# A nanobody against a DUF7768 domain-containing protein

The starting design was a 122-residue nanobody that laid CDR2 along a strand of its target, a DUF7768 domain-containing protein, and rested CDR3 against the target's helices.

Target sequence: MKHEKLVYICSPLKGDVEKNILRAKRYCRFAYSKGFIPIAPHIIFTSFLDDDNQDERQDGMQMGLKLLLKCHEIWVFGDVVSEGMVIEIKMAKNYRIPIRRFNAFCDEVEGDILCLKTME

Starting nanobody: EVQLVESGGGLVQPGGSLTLSCAASGFIGDIEDMAWYRQAPGKKRELVAGIFSREFIIYMDSVKGRFTISRDNAKNSVYLQMNSLRAEDTAVYYCAADRRNREDPLSLFAYWGQGTLVTVSS

Predicted complex (target, then binder):
Amino acid sequence: MKHEKLVYICSPLKGDVEKNILRAKRYCRFAYSKGFIPIAPHIIFTSFLDDDNQDERQDGMQMGLKLLLKCHEIWVFGDVVSEGMVIEIKMAKNYRIPIRRFNAFCDEVEGDILCLKTME
Amino acid sequence: EVQLVESGGGLVQPGGSLTLSCAASGFIGDIEDMAWYRQAPGKKRELVAGIFSREFIIYMDSVKGRFTISRDNAKNSVYLQMNSLRAEDTAVYYCAADRRNREDPLSLFAYWGQGTLVTVSS
């Protein structure tokens, strides 16, 4: 049956936030088209939490991780990952949540090496 | 009790190479994640390279292709081969490690070494 499995959308937010939110929406549309229920807390929480408020940022991260633990898979998008994304990937591995990797064009990729984007 | 001991830092010319080593001791149970961080003066400490869940290798973008992280699980040791060094690589390099199933998910690592200085200058 379609739309029974939850997939956590793991993608950048910090940096160019508007562009990153638009990309994350495309990733959600991609997961939907594959018959999954996309869960993208970083899109949802930024609509009502202040990422510049440290307490609210930490709360958003913790809530996102709790949602990740309820997902059937995590899908990691892009050629580089942020430190927040590394936390999500580490959590998924610890709880044996399957990880799939995609480039920014939603083509599935292989390999265990990721680039960490530096923040200036 | 728990110790991470770095070695291999020093002074090197641009274009040169260094190998950093870190040995972990005093751990009860398996070390799951090991990584190298660096901190230049006036900058935030940043992840340089890491091996996570013994499978995923992550490099900061500016060092990919120049630096190689590797791990010896039998010795609980992690290494950083640094090639084609540039002045911007000058920093104190820190070894970091974490155990499986740690309860604080908002930090990547619980255990840190004292650091080893790498200076890249003419």
């Amino acid at each position: 049956m379609k739309h029974e499995k939850l997939v956590y959308i793991c993608s950048p937010l910090k940096g160019d936030v508007e562009k990153n939110i638009l990309r994350a929406k495309r990733y959600c549309r991609f997961a939907y088209s594959k018959g999954f229920i996309p869960i993208a807390p970083h899109i949802i929480f930024t609509s009502f939490l202040d990422d510049d408020n440290q307490d609210e940022r930490q709360d958003g991260m913790q809530m996102g991780l709790k949602l990740l633990l309820k997902c059937h898979e995590i899908w990691v998008f892009g050629d580089v990952v942020s430190e927040g994304m590394v936390i999500e990937i580490k959590m998924a591995k610890n709880y044996r949540i399957p990880i799939r990797r995609f480039n920014a064009f939603c083509d599935e990729v292989e390999g265990d090496i990721l680039c960490l984007k530096t923040m200036e | 009790e728990v110790q991470l001991v770095e070695s291999g830092g020093g002074l090197v010319q641009p274009g040169g190479s260094l190998t950093l080593s870190c040995a972990a001791s005093g751990f009860i149970g398996d070390i799951e994640d090991m990584a190298w961080y660096r901190q230049a003066p006036g900058k935030k400490r940043e992840l340089v390279a890491g091996i996570f869940s013994r499978e995923f290798i992550i490099y900061m973008d500016s060092v990919k292709g120049r630096f190689t992280i590797s791990r010896d699980n039998a010795k609980n040791s992690v290494y950083l081969q640094m090639n084609s060094l540039r002045a911007e690589d000058t920093a104190v390099y820190y070894c970091a490690a974490d155990r499986r199933n740690r309860e604080d998910p908002l930090s990547l690592f619980a255990y840190w070494g004292q650091g080893t200085l790498v200076t890249v200058s003419s």

Numbering is sequential along each chain rather than by an antibody scheme. Binder I57, Y59 and D61 formed backbone hydrogen bonds along target D112, L114 and L116. Binder D33 and D98 made salt bridges to target K90, while binder P105, L106 and L108 covered helical surface. All structures and outcomes here come from computation, not measurement.

## F56L, I58A and R100G

Binder F56 touched target I89, K93, I99 and D112; binder I58 touched target V81, V86, L114 and L116; and binder R100 lay near target R96. In this variant, binding was predicted to be about as strong as in the starting design, which was kept.

L56 met target D112 and L114, A58 retained target L114 and L116, and the G100 backbone hydrogen-bonded to target N94. Less charge repulsion may have offset the reduced packing.

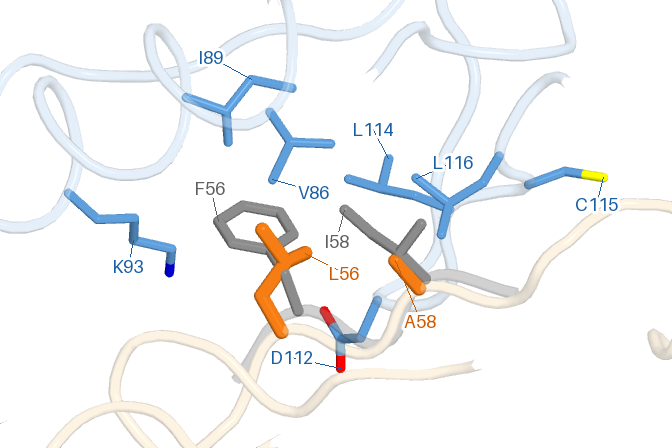
F56L and I58A near target V86, I89, K93 and L114, with old side chains gray, new ones orange and target residues blue. The close-ups each come from a single predicted structure, whose polar contacts are dashed; the text counts only contacts that most of the models share.

## F56R, I57T and S107N

Beside the aromatic F56, binder I57 paired with the target strand and touched target I113; binder S107 had no stable partner. The variant's affinity was estimated to be far lower than the starting design's. It could not be placed reliably, though an arginine near target K93 might be repelled.

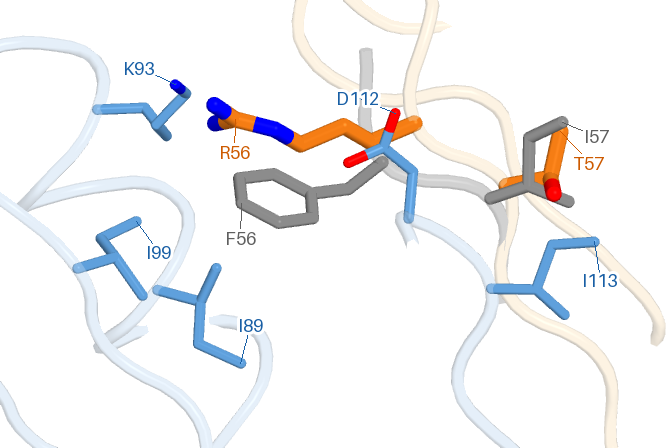
F56R and I57T overlaid on the earlier pose, near target I89, K93 and I113.

## R100E and L108I

Binder R100 faced the like charge of target R96, and binder L108 lay on target V86 and I87, its backbone bonded to target K90. One would expect this variant to bind more weakly than the starting design. Its position was uncertain; isoleucine's earlier branching may fit the helix poorly, but neither substitution was tested alone.

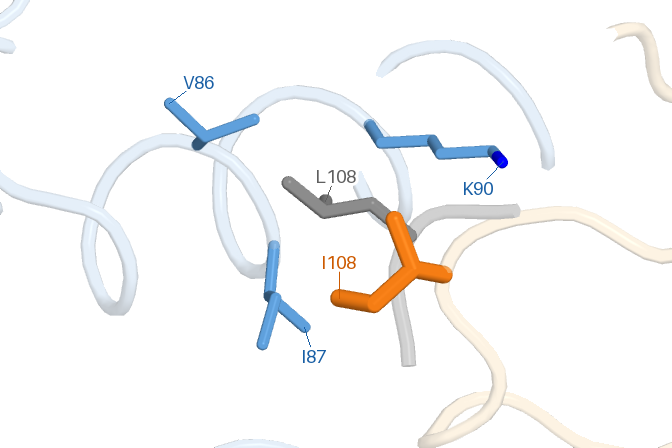
L108I beside target V86, I87 and K90.

## F52S and R100Y

Binder F52 covered target V86 and K90, while binder R100 neighbored target R96. Binding was predicted to be far weaker than in the starting design. No dependable arrangement emerged, possibly because serine cannot replace the ring's nonpolar surface.

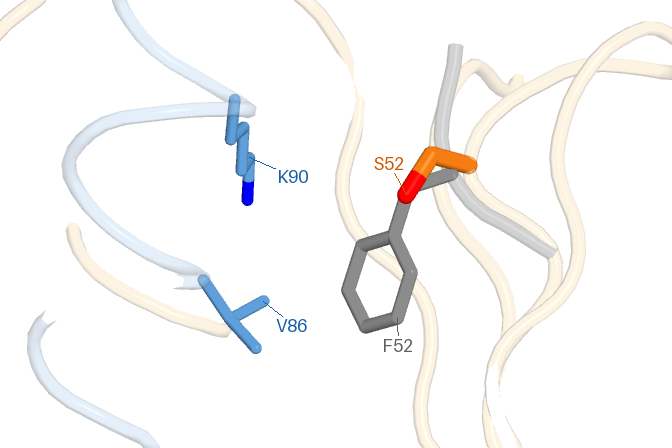
F52S overlaid on the earlier pose, with target V86 and K90.

## N101G, R102L and S107P

Binder N101 grazed target N94, binder R102 sat near target K90, and binder S107 lacked a lasting contact. Affinity was estimated to be lower than that of the starting design. The new contacts were unresolved, but glycine and proline could have altered the shape of CDR3.

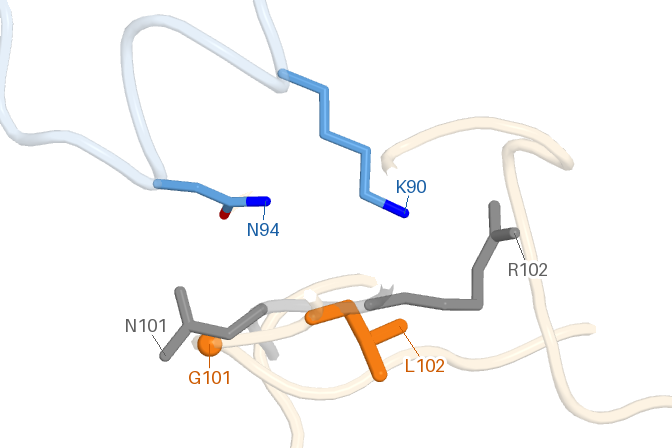
R102L and N101G with target K90 and N94.

## D98I and R100P

Binder D98 formed a salt bridge with target K90, and binder R100 lay by target R96. This variant would be expected to bind far more weakly than the starting design. It had no convincing placement. Losing the charge pair is a plausible cause, although proline may also have strained the loop.

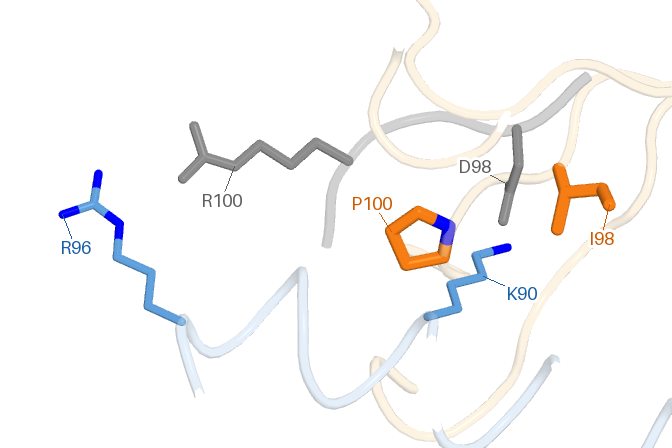
D98I and R100P overlaid on the earlier pose, with target K90 and R96.

## G29F and E55G

Binder G29 had no regular partner, whereas binder E55 made a salt bridge to target K93. Binding was predicted to be stronger than in the starting design, and both substitutions were carried forward.

F29 found no stable contact, and G55 only brushed target D112. Binder R54 approached target R96, and binder F52 left target V86. These contacts do not explain the gain; glycine may have eased the CDR2 turn.

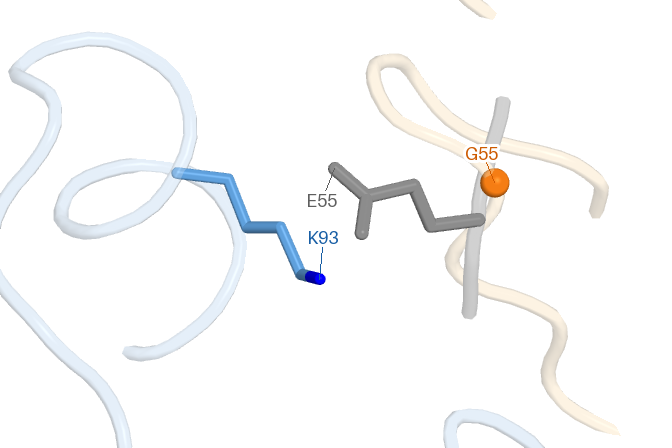
E55G beside target K93.

## R54W, I57Q and L108Y

Binder R54 touched target R96, binder I57 paired with the strand, and binder L108 contacted target E83, V86, I87 and K90. Estimated affinity was far lower than that of the best design so far. No reliable complex resulted, perhaps because the large aromatic rings crowded the interface.

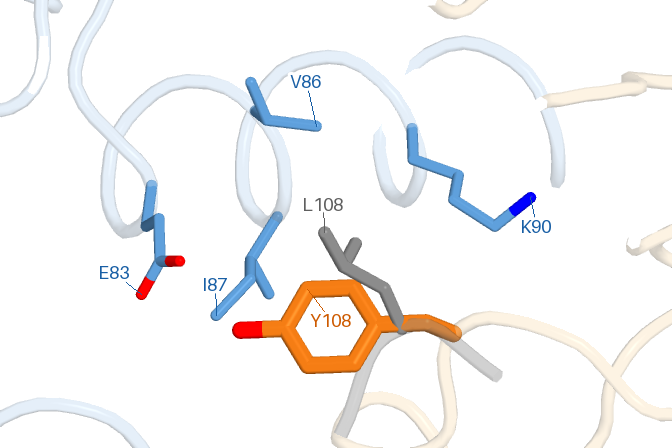
L108Y among target E83, V86, I87 and K90.

## F56L, N101D and R102S

Binder F56 rested on target I89, K93 and L114. In CDR3, N101 skimmed target N94 and R102 had no lasting contact. One would expect far weaker binding than with the best design so far. The placement was uncertain, leaving the cause unexplained, especially as F56L had been tolerated in another combination.

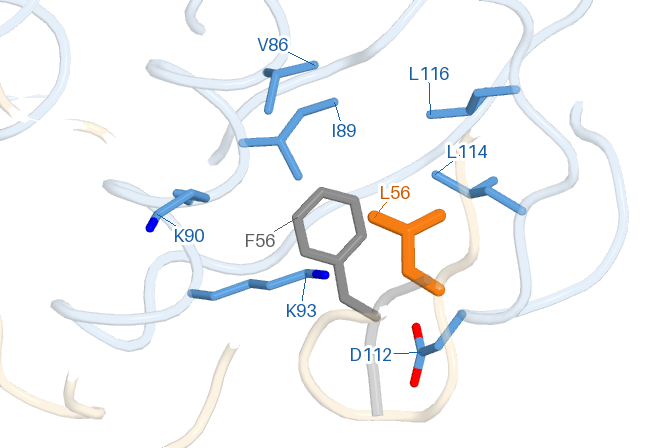
F56L near target I89, K93 and L114.

## I57T and N101H

Binder I57 made backbone bonds to target D112 and L114, and binder N101 scarcely reached target N94. Binding was predicted to be stronger than in the best design so far, and both substitutions were kept.

T57 preserved the backbone bonds, while H101 settled against target N94 and Y95. The histidine ring may have added useful packing, though the two effects were not separated.

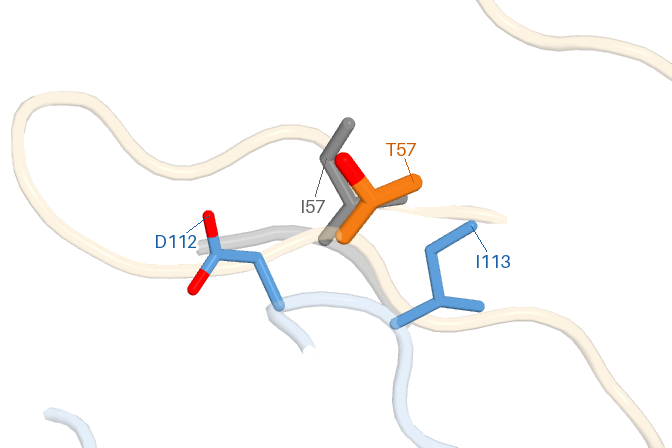
I57T beside target D112 and I113.

## D30S and F56I

Binder D30 had no stable partner; binder F56 lay against target I89, K93 and L114. Affinity was estimated to be far lower than that of the best design so far. Without a trustworthy placement, contacts offered no explanation.

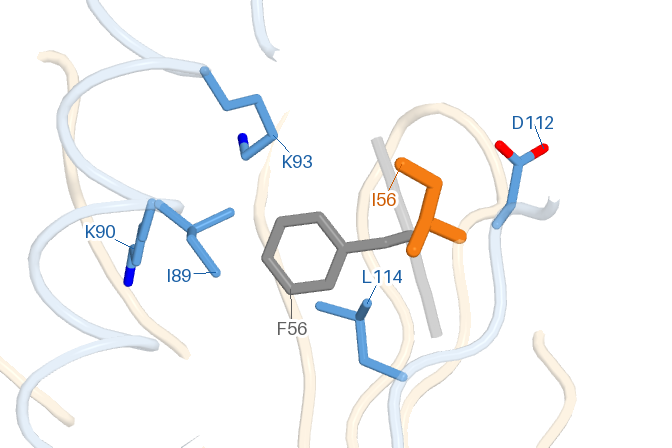
F56I overlaid on the earlier pose, near target I89, K93 and L114.

## F56I and T57I

Binder F56 spanned target I89, K93 and L114, and binder T57 paired with target D112 and L114. This variant would be expected to bind far more weakly than the best design so far. I57 kept the backbone bonds, but I56 reached only target K93, suggesting that reduced packing was costly in this background.

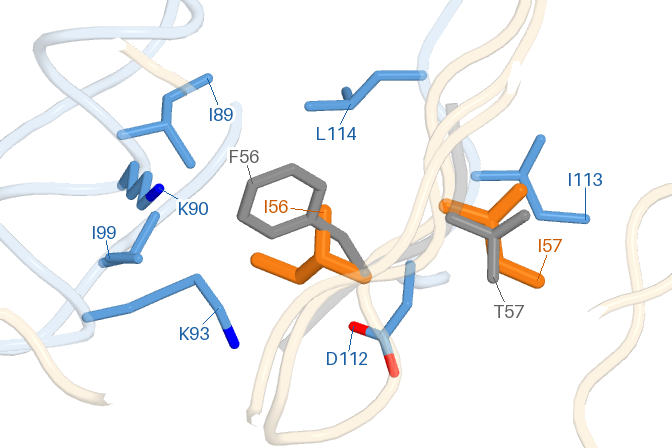
F56I and T57I near target I89, K93, D112 and L114.

## D30S, F56I and T57I

Binder D30 made no consistent contact, while binder F56 and T57 held the target's helix and strand. Binding was predicted to be far weaker than in the best design so far.

The nanobody shifted, and none of the new residues held a contact. Binder F52 left target K90, and binder L106 left target Q58. A loosened CDR2 may have permitted the move.

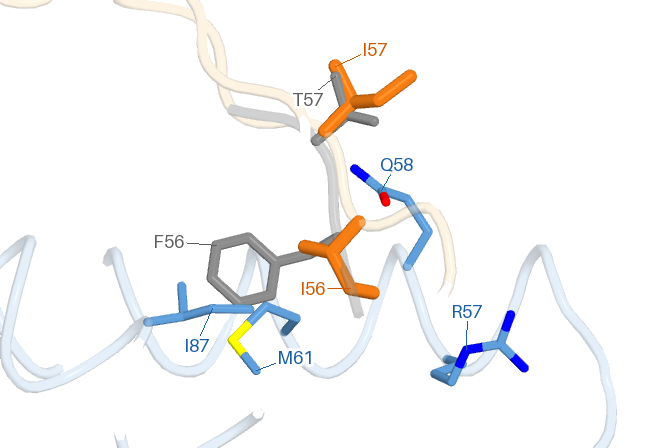
F56I and T57I with the old binder overlaid on the new pose, near target R57, Q58, M61 and I87.

## R54G and F56I

Binder R54 sat near the positive target R96, and binder F56 touched target I89, K93 and L114. Estimated affinity fell far below that of the best design so far.

G54 grazed target K93 and D112, I56 retained target K93 and L114, and binder S53 gained a backbone hydrogen bond to target K93. Removing the repulsion apparently could not offset lost packing or added flexibility.

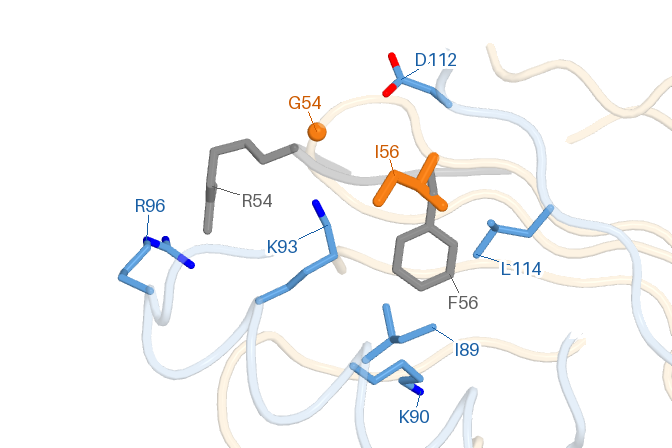
F56I and R54G near target I89, K93, R96 and L114.

## F56I and H101D

Binder F56 met target I89, K93 and L114, while binder H101 lay on target N94 and Y95. One would expect far weaker binding than with the best design so far.

The nanobody moved, taking I56 to target R57, Q58, M61 and I87 and leaving D101 without a stable partner. Binder P105 and L106 lost target L65 and Q58, respectively. Removing both rings may have unsettled the original arrangement.

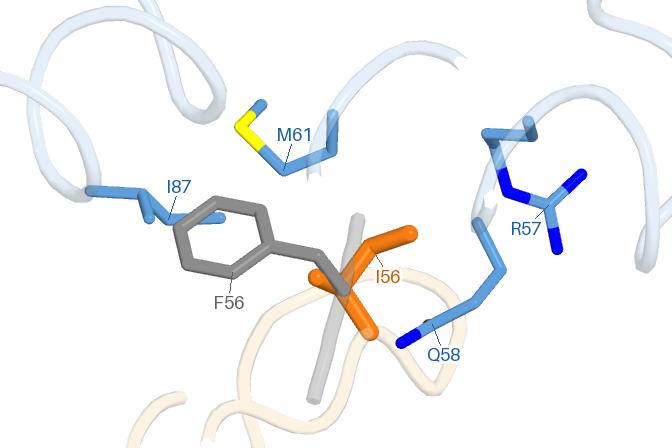
F56I with the old binder overlaid on the new pose, near target R57, Q58, M61 and I87.

## E32A, F56I and T57I

Binder E32 formed a salt bridge with target K93, which binder F56 also touched, and binder T57 paired with the strand. Binding was predicted to be stronger than in the best design so far, and all three substitutions were carried forward.

A32 had no lasting contact, I56 touched target K93 and L114, and I57 kept the strand pairing. Binder D33 and F52 gained packing against target K90 and V86, respectively. Only E32A distinguished this design from the F56I and T57I design, so it accounted for the reversal. Removing the glutamate may have let target K93 and the nearby binder loops settle more favorably.

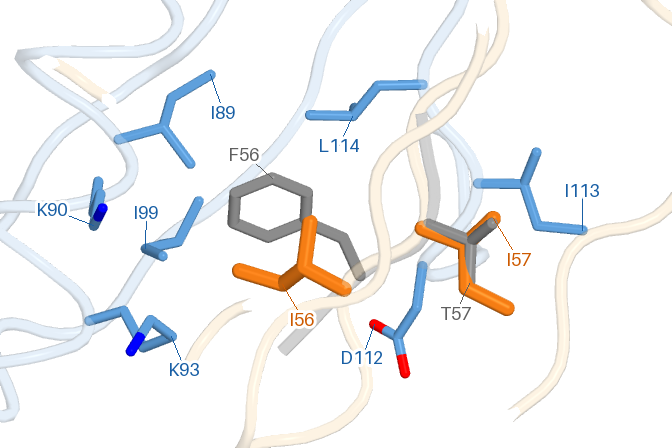
F56I and T57I near target K90, K93, D112 and L114.

## D98Y and R102L

Binder D98 lay against target K90 in a salt bridge; binder R102 had no regular partner. Affinity was estimated to be far lower than that of the best design so far. No reliable placement emerged. As with D98I, the lost charge pair is a likely cause, though neither was tested alone.

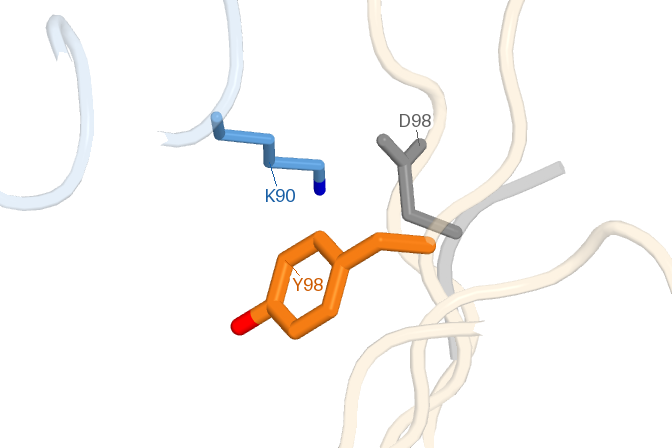
D98Y overlaid on the earlier pose, beside target K90.

## Final design: G29F, E32A, E55G, F56I and N101H

The best design overall carried these five substitutions, with position 57 back at isoleucine. It was predicted to bind far better than the starting design, and its interface was modelled with moderate confidence.

Final sequence: EVQLVESGGGLVQPGGSLTLSCAASGFIFDIADMAWYRQAPGKKRELVAGIFSRGIIIYMDSVKGRFTISRDNAKNSVYLQMNSLRAEDTAVYYCAADRRHREDPLSLFAYWGQGTLVTVSS

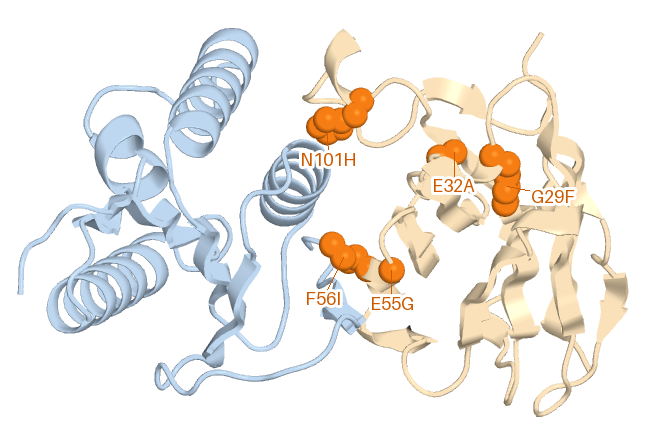
The final complex, with the target pale blue, the binder pale orange and side chains that differ from the start as orange spheres.

## What this target wants from a binder

The predictions favor backbone pairing from binder positions 57, 59 and 61 to target D112, L114 and L116, with isoleucine or threonine acceptable at 57. They favor acidic binder D33 and D98 around target K90, with D33 also reaching target K93. Nonpolar binder F52, I58, P105, L106 and L108 supply much of the packing.

Not every salt bridge appears useful: alanine at binder 32 helped alongside I56 and I57, and glycine at 55 belonged to an improved design, as did histidine at 101. Binder position 56 suited phenylalanine, while isoleucine succeeded only with E32A. The predictions discourage removing binder D98's charge, shrinking F52, reshaping L108 or placing arginine at 56, although each warning rests on combined substitutions.